# An antibody Fv against a bacterial Sel1 repeat family protein

The target is a bacterial Sel1 repeat family protein: MSDHNEALKSALELERSGDWDAAHKIVQGIESPESYGIHAYLHRKEGDEANAQYWYRRAGNAMPTCSLETEWSELRARLASES

Our starting Fv, numbered sequentially along each chain: VH: QVQLVQSGAEVKKPGASVKVSCKASGYTIDDYNLSWVRQAPGQGLEWMGVILSDILTRYAQKLQGRVTMTTDTSTSTAYMELRSLRSDDTAVYYCARVYNGLMGVWGQGTTVTVSS VL: DIQMTQSPSSLSASVGDRVTITCRASEDINGGLSWYQQKPGKAPKLLIYAADNLETGVPSRFSGSGSGTDFTLTISSLQPEDFATYYCQQDYRGYTFGQGTKLEIK

Predicted complex (target, then binder):
Amino acid sequence: MSDHNEALKSALELERSGDWDAAHKIVQGIESPESYGIHAYLHRKEGDEANAQYWYRRAGNAMPTCSLETEWSELRARLASES
Amino acid sequence: QVQLVQSGAEVKKPGASVKVSCKASGYTIDDYNLSWVRQAPGQGLEWMGVILSDILTRYAQKLQGRVTMTTDTSTSTAYMELRSLRSDDTAVYYCARVYNGLMGVWGQGTTVTVSS
Amino acid sequence: DIQMTQSPSSLSASVGDRVTITCRASEDINGGLSWYQQKPGKAPKLLIYAADNLETGVPSRFSGSGSGTDFTLTISSLQPEDFATYYCQQDYRGYTFGQGTKLEIK
């Protein structure tokens, strides 16, 4: 769980800097609910709601109603508490 | 057609190293994660690690420090090197392409025998 | 780490039988369960993913079910080519394989 946190932090930072593809590739290789939550966020940001819903379910989460910016911050904060 | 073809069987002595290759065809090797899984004789499957190009490399904790996974995009080939071999490293070593967390395409396996 | 326990360890059945293999996770894996078939000398073959989704090209006699911690692989009418060892695998946190179930055809 925590041994993936640095890679997942990198995925979130890559996405924020505009490299969605690199972020997506990272989360495809990490099997955890935290990774699935980021994966879901990536698809929500690109507007692919069907894919996003699949990954929210795999993460054990409902699709959020908050802004994408708020979701990003919550995902990032969750990784800090699990380090 | 997506395919993974591995290098041939190896016989090694304890303390040596082995490097197994996995050649991918039918897809771009850098676009998908590649996992390595081994199976000791009569035993179940054991995950060893995963590599995505130069972006992500993660190893099973028990193998940390002894294993190195790399890719060579120009030859579409992944490599797994296991160092300081012990007799309990005797196994069939598989590469498998990871797609959405699933290992749907596997190499044929490489038997590595470690004996004195 | 999530432990995966399969039951039974081995079984024998006749062609045409309905066969059930179970897999129990040590904690809720949120549906992140796959089933693999492995024949002697061959790589594992993915049969079912996300508990109940049939992989392309897998015969419809194979099905998966379950949620939470308890999962089942069912073969509705056993065929001679189904002789193999079957593994469950969770992908909710890392990868953990069950110990395998060896299916022998009478």

Every structure and outcome here is a model's prediction, and none has been checked by experiment.

## Heavy-chain CDR3 and the contacts around target Arg57

We begin with heavy-chain Asn100Asp and light-chain Gly31Tyr, and the pair is predicted to bind better. Like the asparagine, Asp100 hydrogen-bonds to target Gln28 and rests against target Trp55. Tyr31 reaches target Arg57, where glycine had no steady contact. Nearby, light-chain Asp52 gains a salt bridge to that arginine, while heavy-chain Arg58 moves its salt bridge from target Asp3 to Glu31. A ring against an arginine is plausible chemistry, but we cannot divide the credit. Both substitutions enter the baseline, our best design so far.

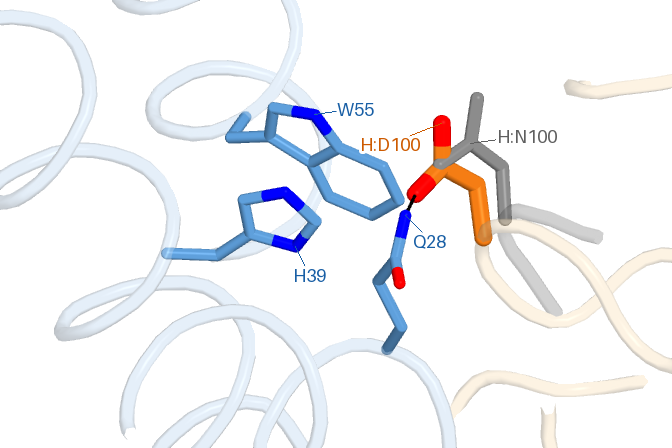
Heavy-chain Asn100Asp with target Gln28, His39 and Trp55, showing the old side chain in gray, the new in orange and the target in blue. Throughout, dashed lines are the polar contacts of just the one model drawn; some don't hold up in repeat predictions, and the text doesn't count them.

Next come heavy-chain Val50Leu and light-chain Asn53Arg, which score about level with the baseline. Leu50 settles against target Gly29, which valine only grazed. Arg53 lies against target Tyr54, whereas asparagine just brushed target Arg57. The added contact brings no predicted benefit, so we keep neither.

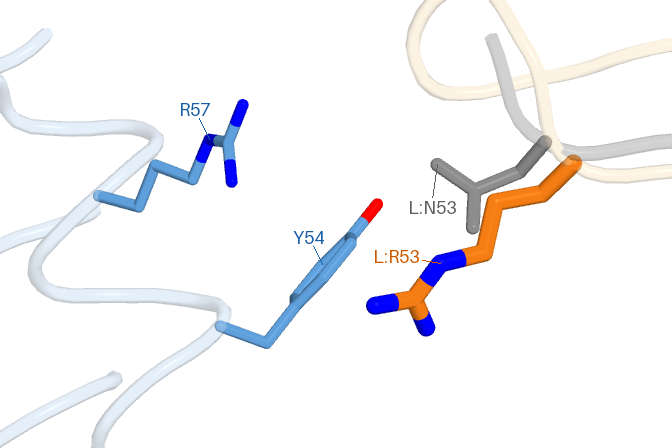
Light-chain Asn53Arg with target Tyr54 and Arg57.

Our third trial combines heavy-chain Gly101Leu with light-chain Tyr31Gly and Arg93Ser, for a predicted loss. Leu101 keeps the backbone hydrogen bond to target Gln28 and adds contact with target Gly29, Glu31, Tyr36 and Trp55. The light chain, however, gives up Tyr31's contact with target Arg57, Asp52's salt bridge there, and Arg93's hold on target Pro33 and Glu34. Those losses probably outweigh the new packing, and the baseline stands.

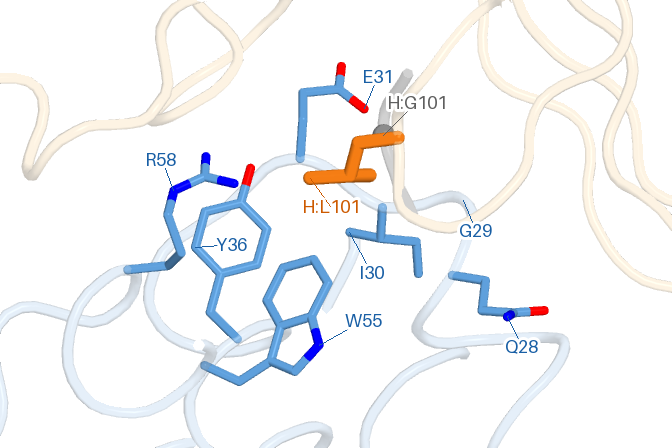
Heavy-chain Gly101Leu with target Gln28, Gly29, Glu31, Tyr36 and Trp55.

## The heavy-chain loops along target Lys25 to Gly29

Heavy-chain Asp31Gln, on its own, leaves predicted binding about where it was. The CDR1 aspartate forms a salt bridge with target Lys25, while glutamine finds no lasting partner. The backbone of neighbouring heavy-chain Asp30 picks up a hydrogen bond to that lysine, which may compensate. We stay with aspartate.

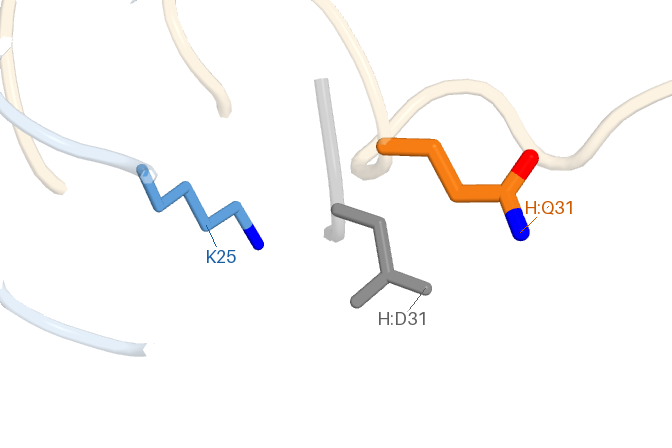
Heavy-chain Asp31Gln with target Lys25.

Now take heavy-chain Gly101Leu and Met103Leu with light-chain Asn53Lys. The result is a predicted tie. Leu101 again nestles among target Gly29, Glu31, Tyr36 and Trp55, position 103 stays off the target, and Lys53 meets target Tyr54. Meanwhile, light-chain Asp52 loses its salt bridge to target Arg57, and light-chain Tyr95 its hydrogen bond to target Glu31. Gains and losses may cancel, and nothing carries forward.

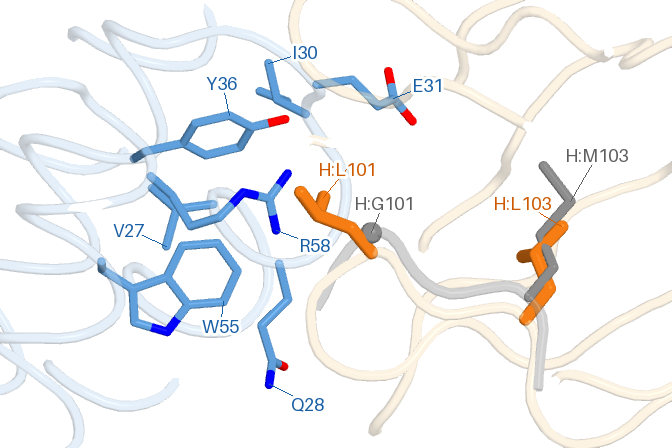
Heavy-chain Gly101Leu and Met103Leu with target Gln28, Glu31, Tyr36 and Trp55.

With heavy-chain Ile55Lys and light-chain Tyr31Ile, the Fv is expected to be a weaker binder. Ile55, in CDR2, lay against target Ile26, and lysine abandons that hydrophobic contact. Ile31 still touches target Arg57 and reaches target Arg58, but it has no flat ring to offer. Heavy-chain Arg58 also loses its salt bridge to target Glu31. Either substitution could be responsible, and we drop both.

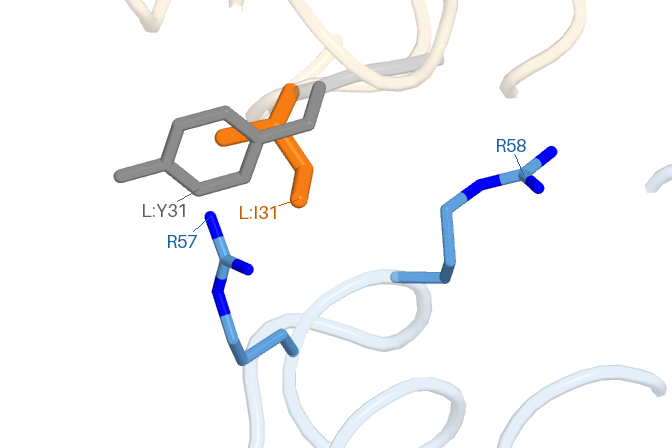
Light-chain Tyr31Ile with target Arg57 and Arg58.

## The light-chain loops, from target Glu31 to Gly60

Heavy-chain Ile55Val with light-chain Gly94Glu scores much like the baseline. The shorter valine only skims target Ile26. Glu94, in CDR3, keeps glycine's backbone hydrogen bond to target Glu31, although heavy-chain Arg58 loses its salt bridge to that residue. These contacts suggest a cost that the prediction does not show. The baseline is unchanged.

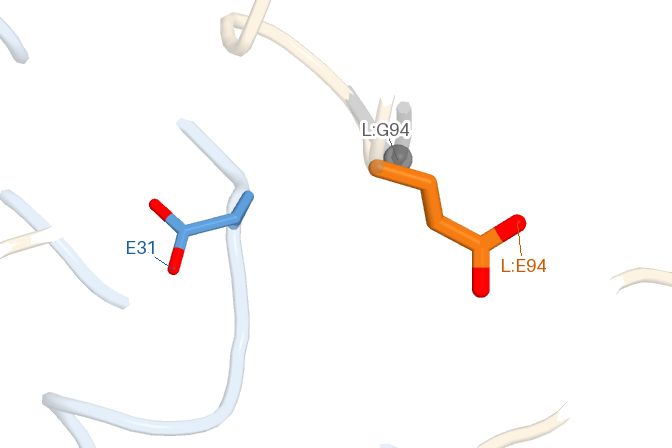
Light-chain Gly94Glu with target Glu31.

Light-chain Asn30Gln also makes no appreciable predicted difference. This CDR1 asparagine hovers beside target Arg57 through Gly60, and the longer glutamine makes firmer contact with Gly60. Elsewhere, heavy-chain Tyr99 slips off target Gln28. With no net gain, asparagine stays.

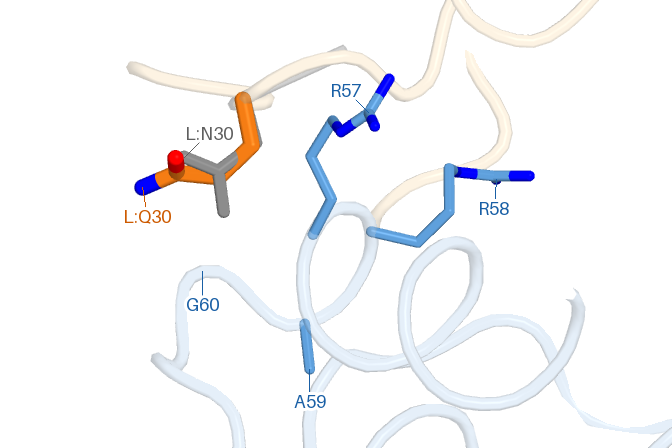
Light-chain Asn30Gln with target Arg57, Arg58, Ala59 and Gly60.

We turn to heavy-chain Tyr99Lys and light-chain Asn53Tyr, which together score above the baseline. Lys99 gives up the tyrosine's contact with target Gln28. Tyr53, in CDR2, lies against target Tyr54, and the backbone of light-chain Ala50 gains a hydrogen bond to target Arg57. Arginine and lysine at position 53 also reached target Tyr54, without a gain, so an aromatic partner may suit it better. Lys99 could contribute too, and both join the baseline.

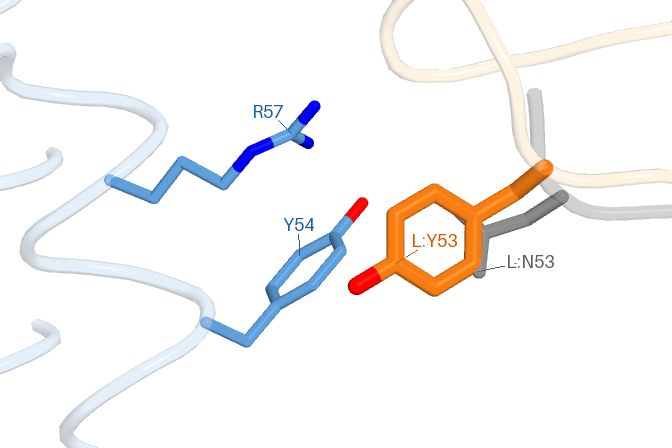
Light-chain Asn53Tyr with target Tyr54 and Arg57.

Light-chain Asp52Trp, Tyr53Val and Gly94Asn are predicted to bind far worse. Trp52 touches target Arg57 but cannot replace the salt bridge, and Val53 falls short of target Tyr54. Light-chain Tyr49 and Ala50 come away from that tyrosine as well. Since Asn94 preserves the backbone bond to target Glu31, the likelier cause is the loosening of CDR2. We discard all three.

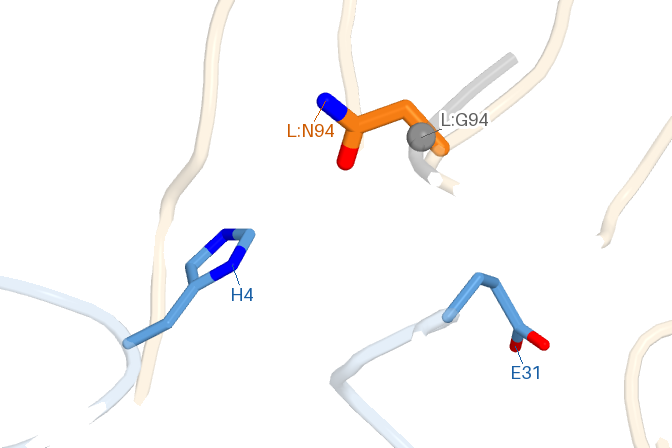
Light-chain Gly94Asn with target His4 and Glu31.

## The CDR3 loops around target Tyr36 and Trp55

Here is heavy-chain Gly101Leu by itself, and it brings a predicted gain. In this baseline, glycine only grazes target Gln28 and Glu31. Leucine makes a backbone hydrogen bond to Gln28 and fits against target Gly29, Tyr36 and Trp55, apparently filling hydrophobic space beside the rings. This time we can credit one substitution, which suggests that its companions, or the older baseline, masked the benefit earlier. Leu101 is carried forward.

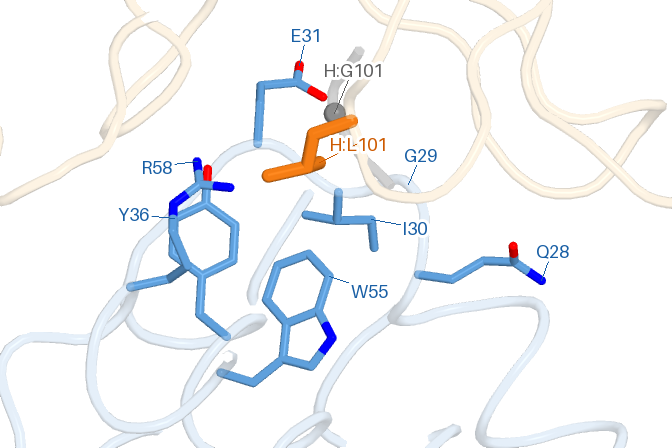
Heavy-chain Gly101Leu with target Gln28, Gly29, Glu31, Tyr36 and Trp55.

Heavy-chain Asp100Ser and Leu101Phe, together with light-chain Gly94Arg, score far below the baseline. Ser100 still touches target Trp55. Phe101 contacts more of the target than leucine but loses the backbone hydrogen bond to target Gln28, perhaps because its ring is too bulky. Arg94 even adds a salt bridge to target Asp3, while light-chain Tyr92 loses its backbone bond to target Tyr36. More contact evidently need not mean a better fit, though we cannot single out a culprit. The baseline holds.

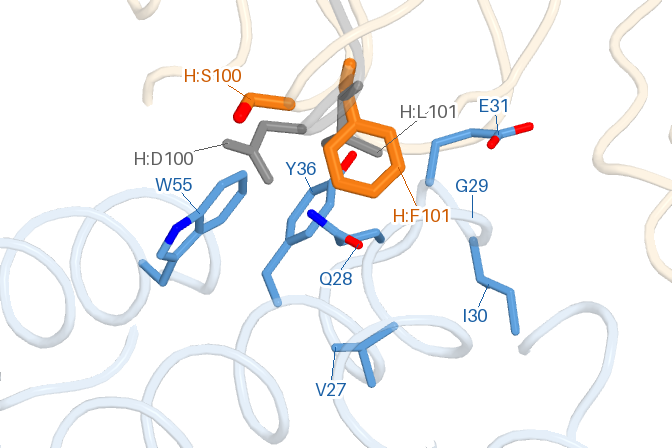
Heavy-chain Leu101Phe and Asp100Ser with target Gln28, Gly29, Tyr36 and Trp55.

## The target stretch from Lys25 to Glu34

Heavy-chain Asn33Trp with light-chain Arg93Tyr and Tyr95Lys is expected to give a stronger binder. Asn33 touched only target Gly29. Tryptophan covers target Gln28, Gly29 and Ile30, and hydrogen-bonds to the backbone of target Lys25 and Ile26. Tyr93 stays against target Pro33 but surrenders the salt bridge to target Glu34. Lys95 keeps its contact with target Glu31 and adds a salt bridge, although light-chain Gly94 loses its backbone bond there. Broader coverage and charge pairing could both help, and all three enter the baseline as a group.

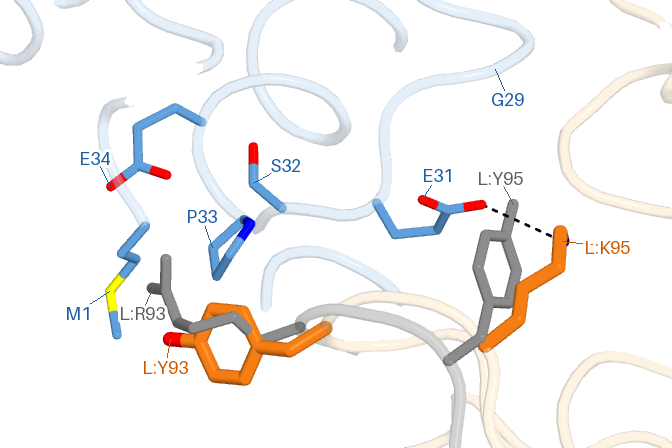
Light-chain Arg93Tyr and Tyr95Lys with target Glu31, Pro33 and Glu34.

For heavy-chain Tyr32Glu, the prediction is essentially flat. Both side chains only skirt target Gln28, which suggests that this CDR1 position contributes little directly. We retain the tyrosine.

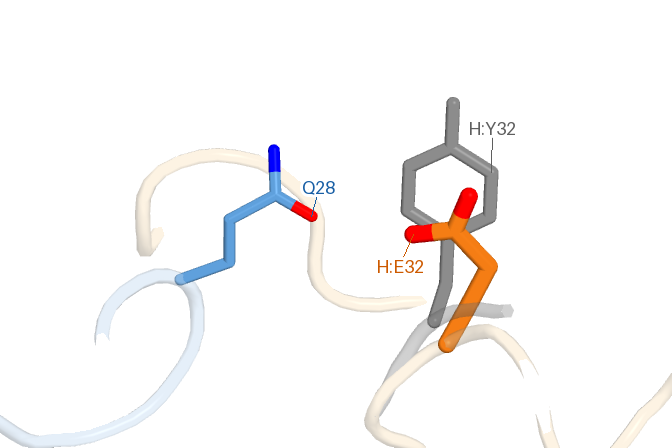
Heavy-chain Tyr32Glu with target Gln28.

Light-chain Asp91Met and Tyr92Asp produce a large predicted loss. In the baseline, Asp91 forms a salt bridge with target Arg58, Tyr92 lies against target Pro33 and Tyr36, and both backbones hydrogen-bond to Tyr36. The variant cannot be placed reliably on the target, so we have no new contacts to read. Removing the charge pair and the ring together probably undoes an anchor. Neither substitution is kept.

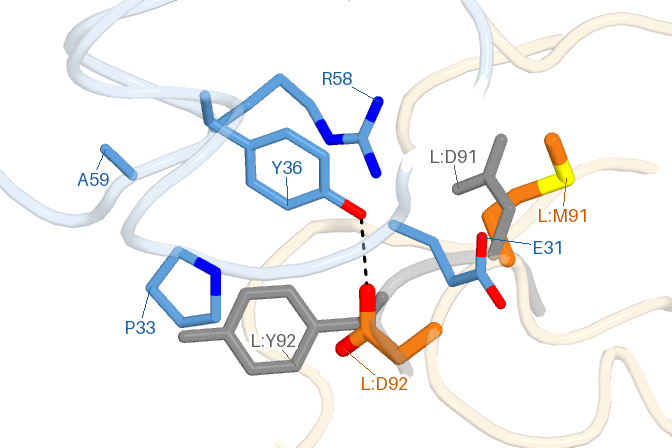
Light-chain Tyr92Asp and Asp91Met with target Glu31, Pro33, Tyr36 and Arg58.

Heavy-chain Leu52Asp is predicted to bind about as well as the baseline. Leucine rests against target Lys25 and Ile26, whereas aspartate forms a salt bridge with Lys25. Heavy-chain Asp31 loses its own bridge to that lysine, and heavy-chain Ile55 takes over the packing. It looks like an exchange of roles, and leucine stays.

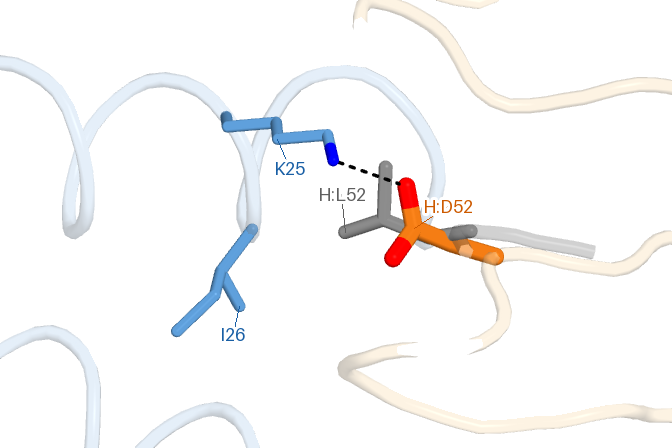
Heavy-chain Leu52Asp with target Lys25 and Ile26.

## The interface as a whole

Our best design carries heavy-chain Asn33Trp, Tyr99Lys, Asn100Asp and Gly101Leu, with light-chain Gly31Tyr, Asn53Tyr, Arg93Tyr and Tyr95Lys. It is predicted to bind far better than the start, with a confidently modelled interface.

Here is its sequence: VH: QVQLVQSGAEVKKPGASVKVSCKASGYTIDDYWLSWVRQAPGQGLEWMGVILSDILTRYAQKLQGRVTMTTDTSTSTAYMELRSLRSDDTAVYYCARVKDLLMGVWGQGTTVTVSS VL: DIQMTQSPSSLSASVGDRVTITCRASEDINYGLSWYQQKPGKAPKLLIYAADYLETGVPSRFSGSGSGTDFTLTISSLQPEDFATYYCQQDYYGKTFGQGTKLEIK

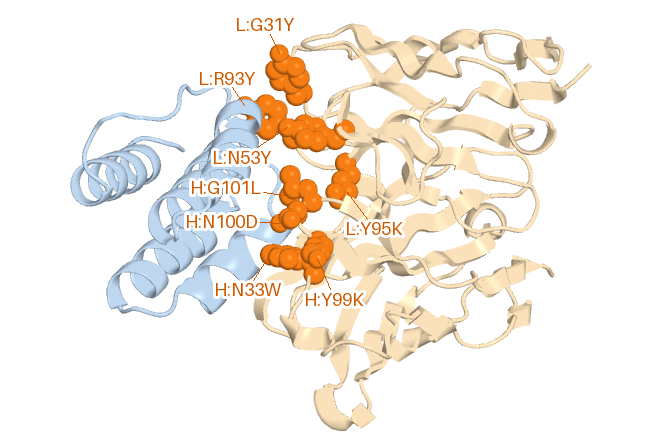
The whole final complex, with the target in pale blue, the binder in pale orange and side chains that differ from the start as orange spheres.

So what does this target want? On the heavy chain, the predictions favor leucine at 101, beside target Tyr36 and Trp55, with its backbone bonded to target Gln28. That is the only gain traced to a single substitution. They also favor a combination with Asp100 against target Trp55 and a large hydrogen-bonding ring, Trp33, along target Lys25 to Ile30.

On the light chain, they favor tyrosines at 31, 53, 92 and 93, covering target Arg57, Tyr54, Tyr36 and Pro33. Complementary charges accompany these rings: Asp52 for target Arg57, Asp91 for target Arg58, and Lys95, alongside heavy-chain Arg58, for target Glu31.

The predictions argue against stripping the ring from light-chain 31, or disrupting the acid and tyrosine pairs at light-chain 52–53 and 91–92. Lysine at heavy-chain 55 and phenylalanine at heavy-chain 101 also deserve caution, though all these warnings come from combined substitutions. Heavy-chain 31, 32 and 52 and light-chain 30 tolerate the replacements tried, so the predictions favor spending effort on fit around the target's aromatic rings and on charge pairing at its Glu31, Arg57 and Arg58.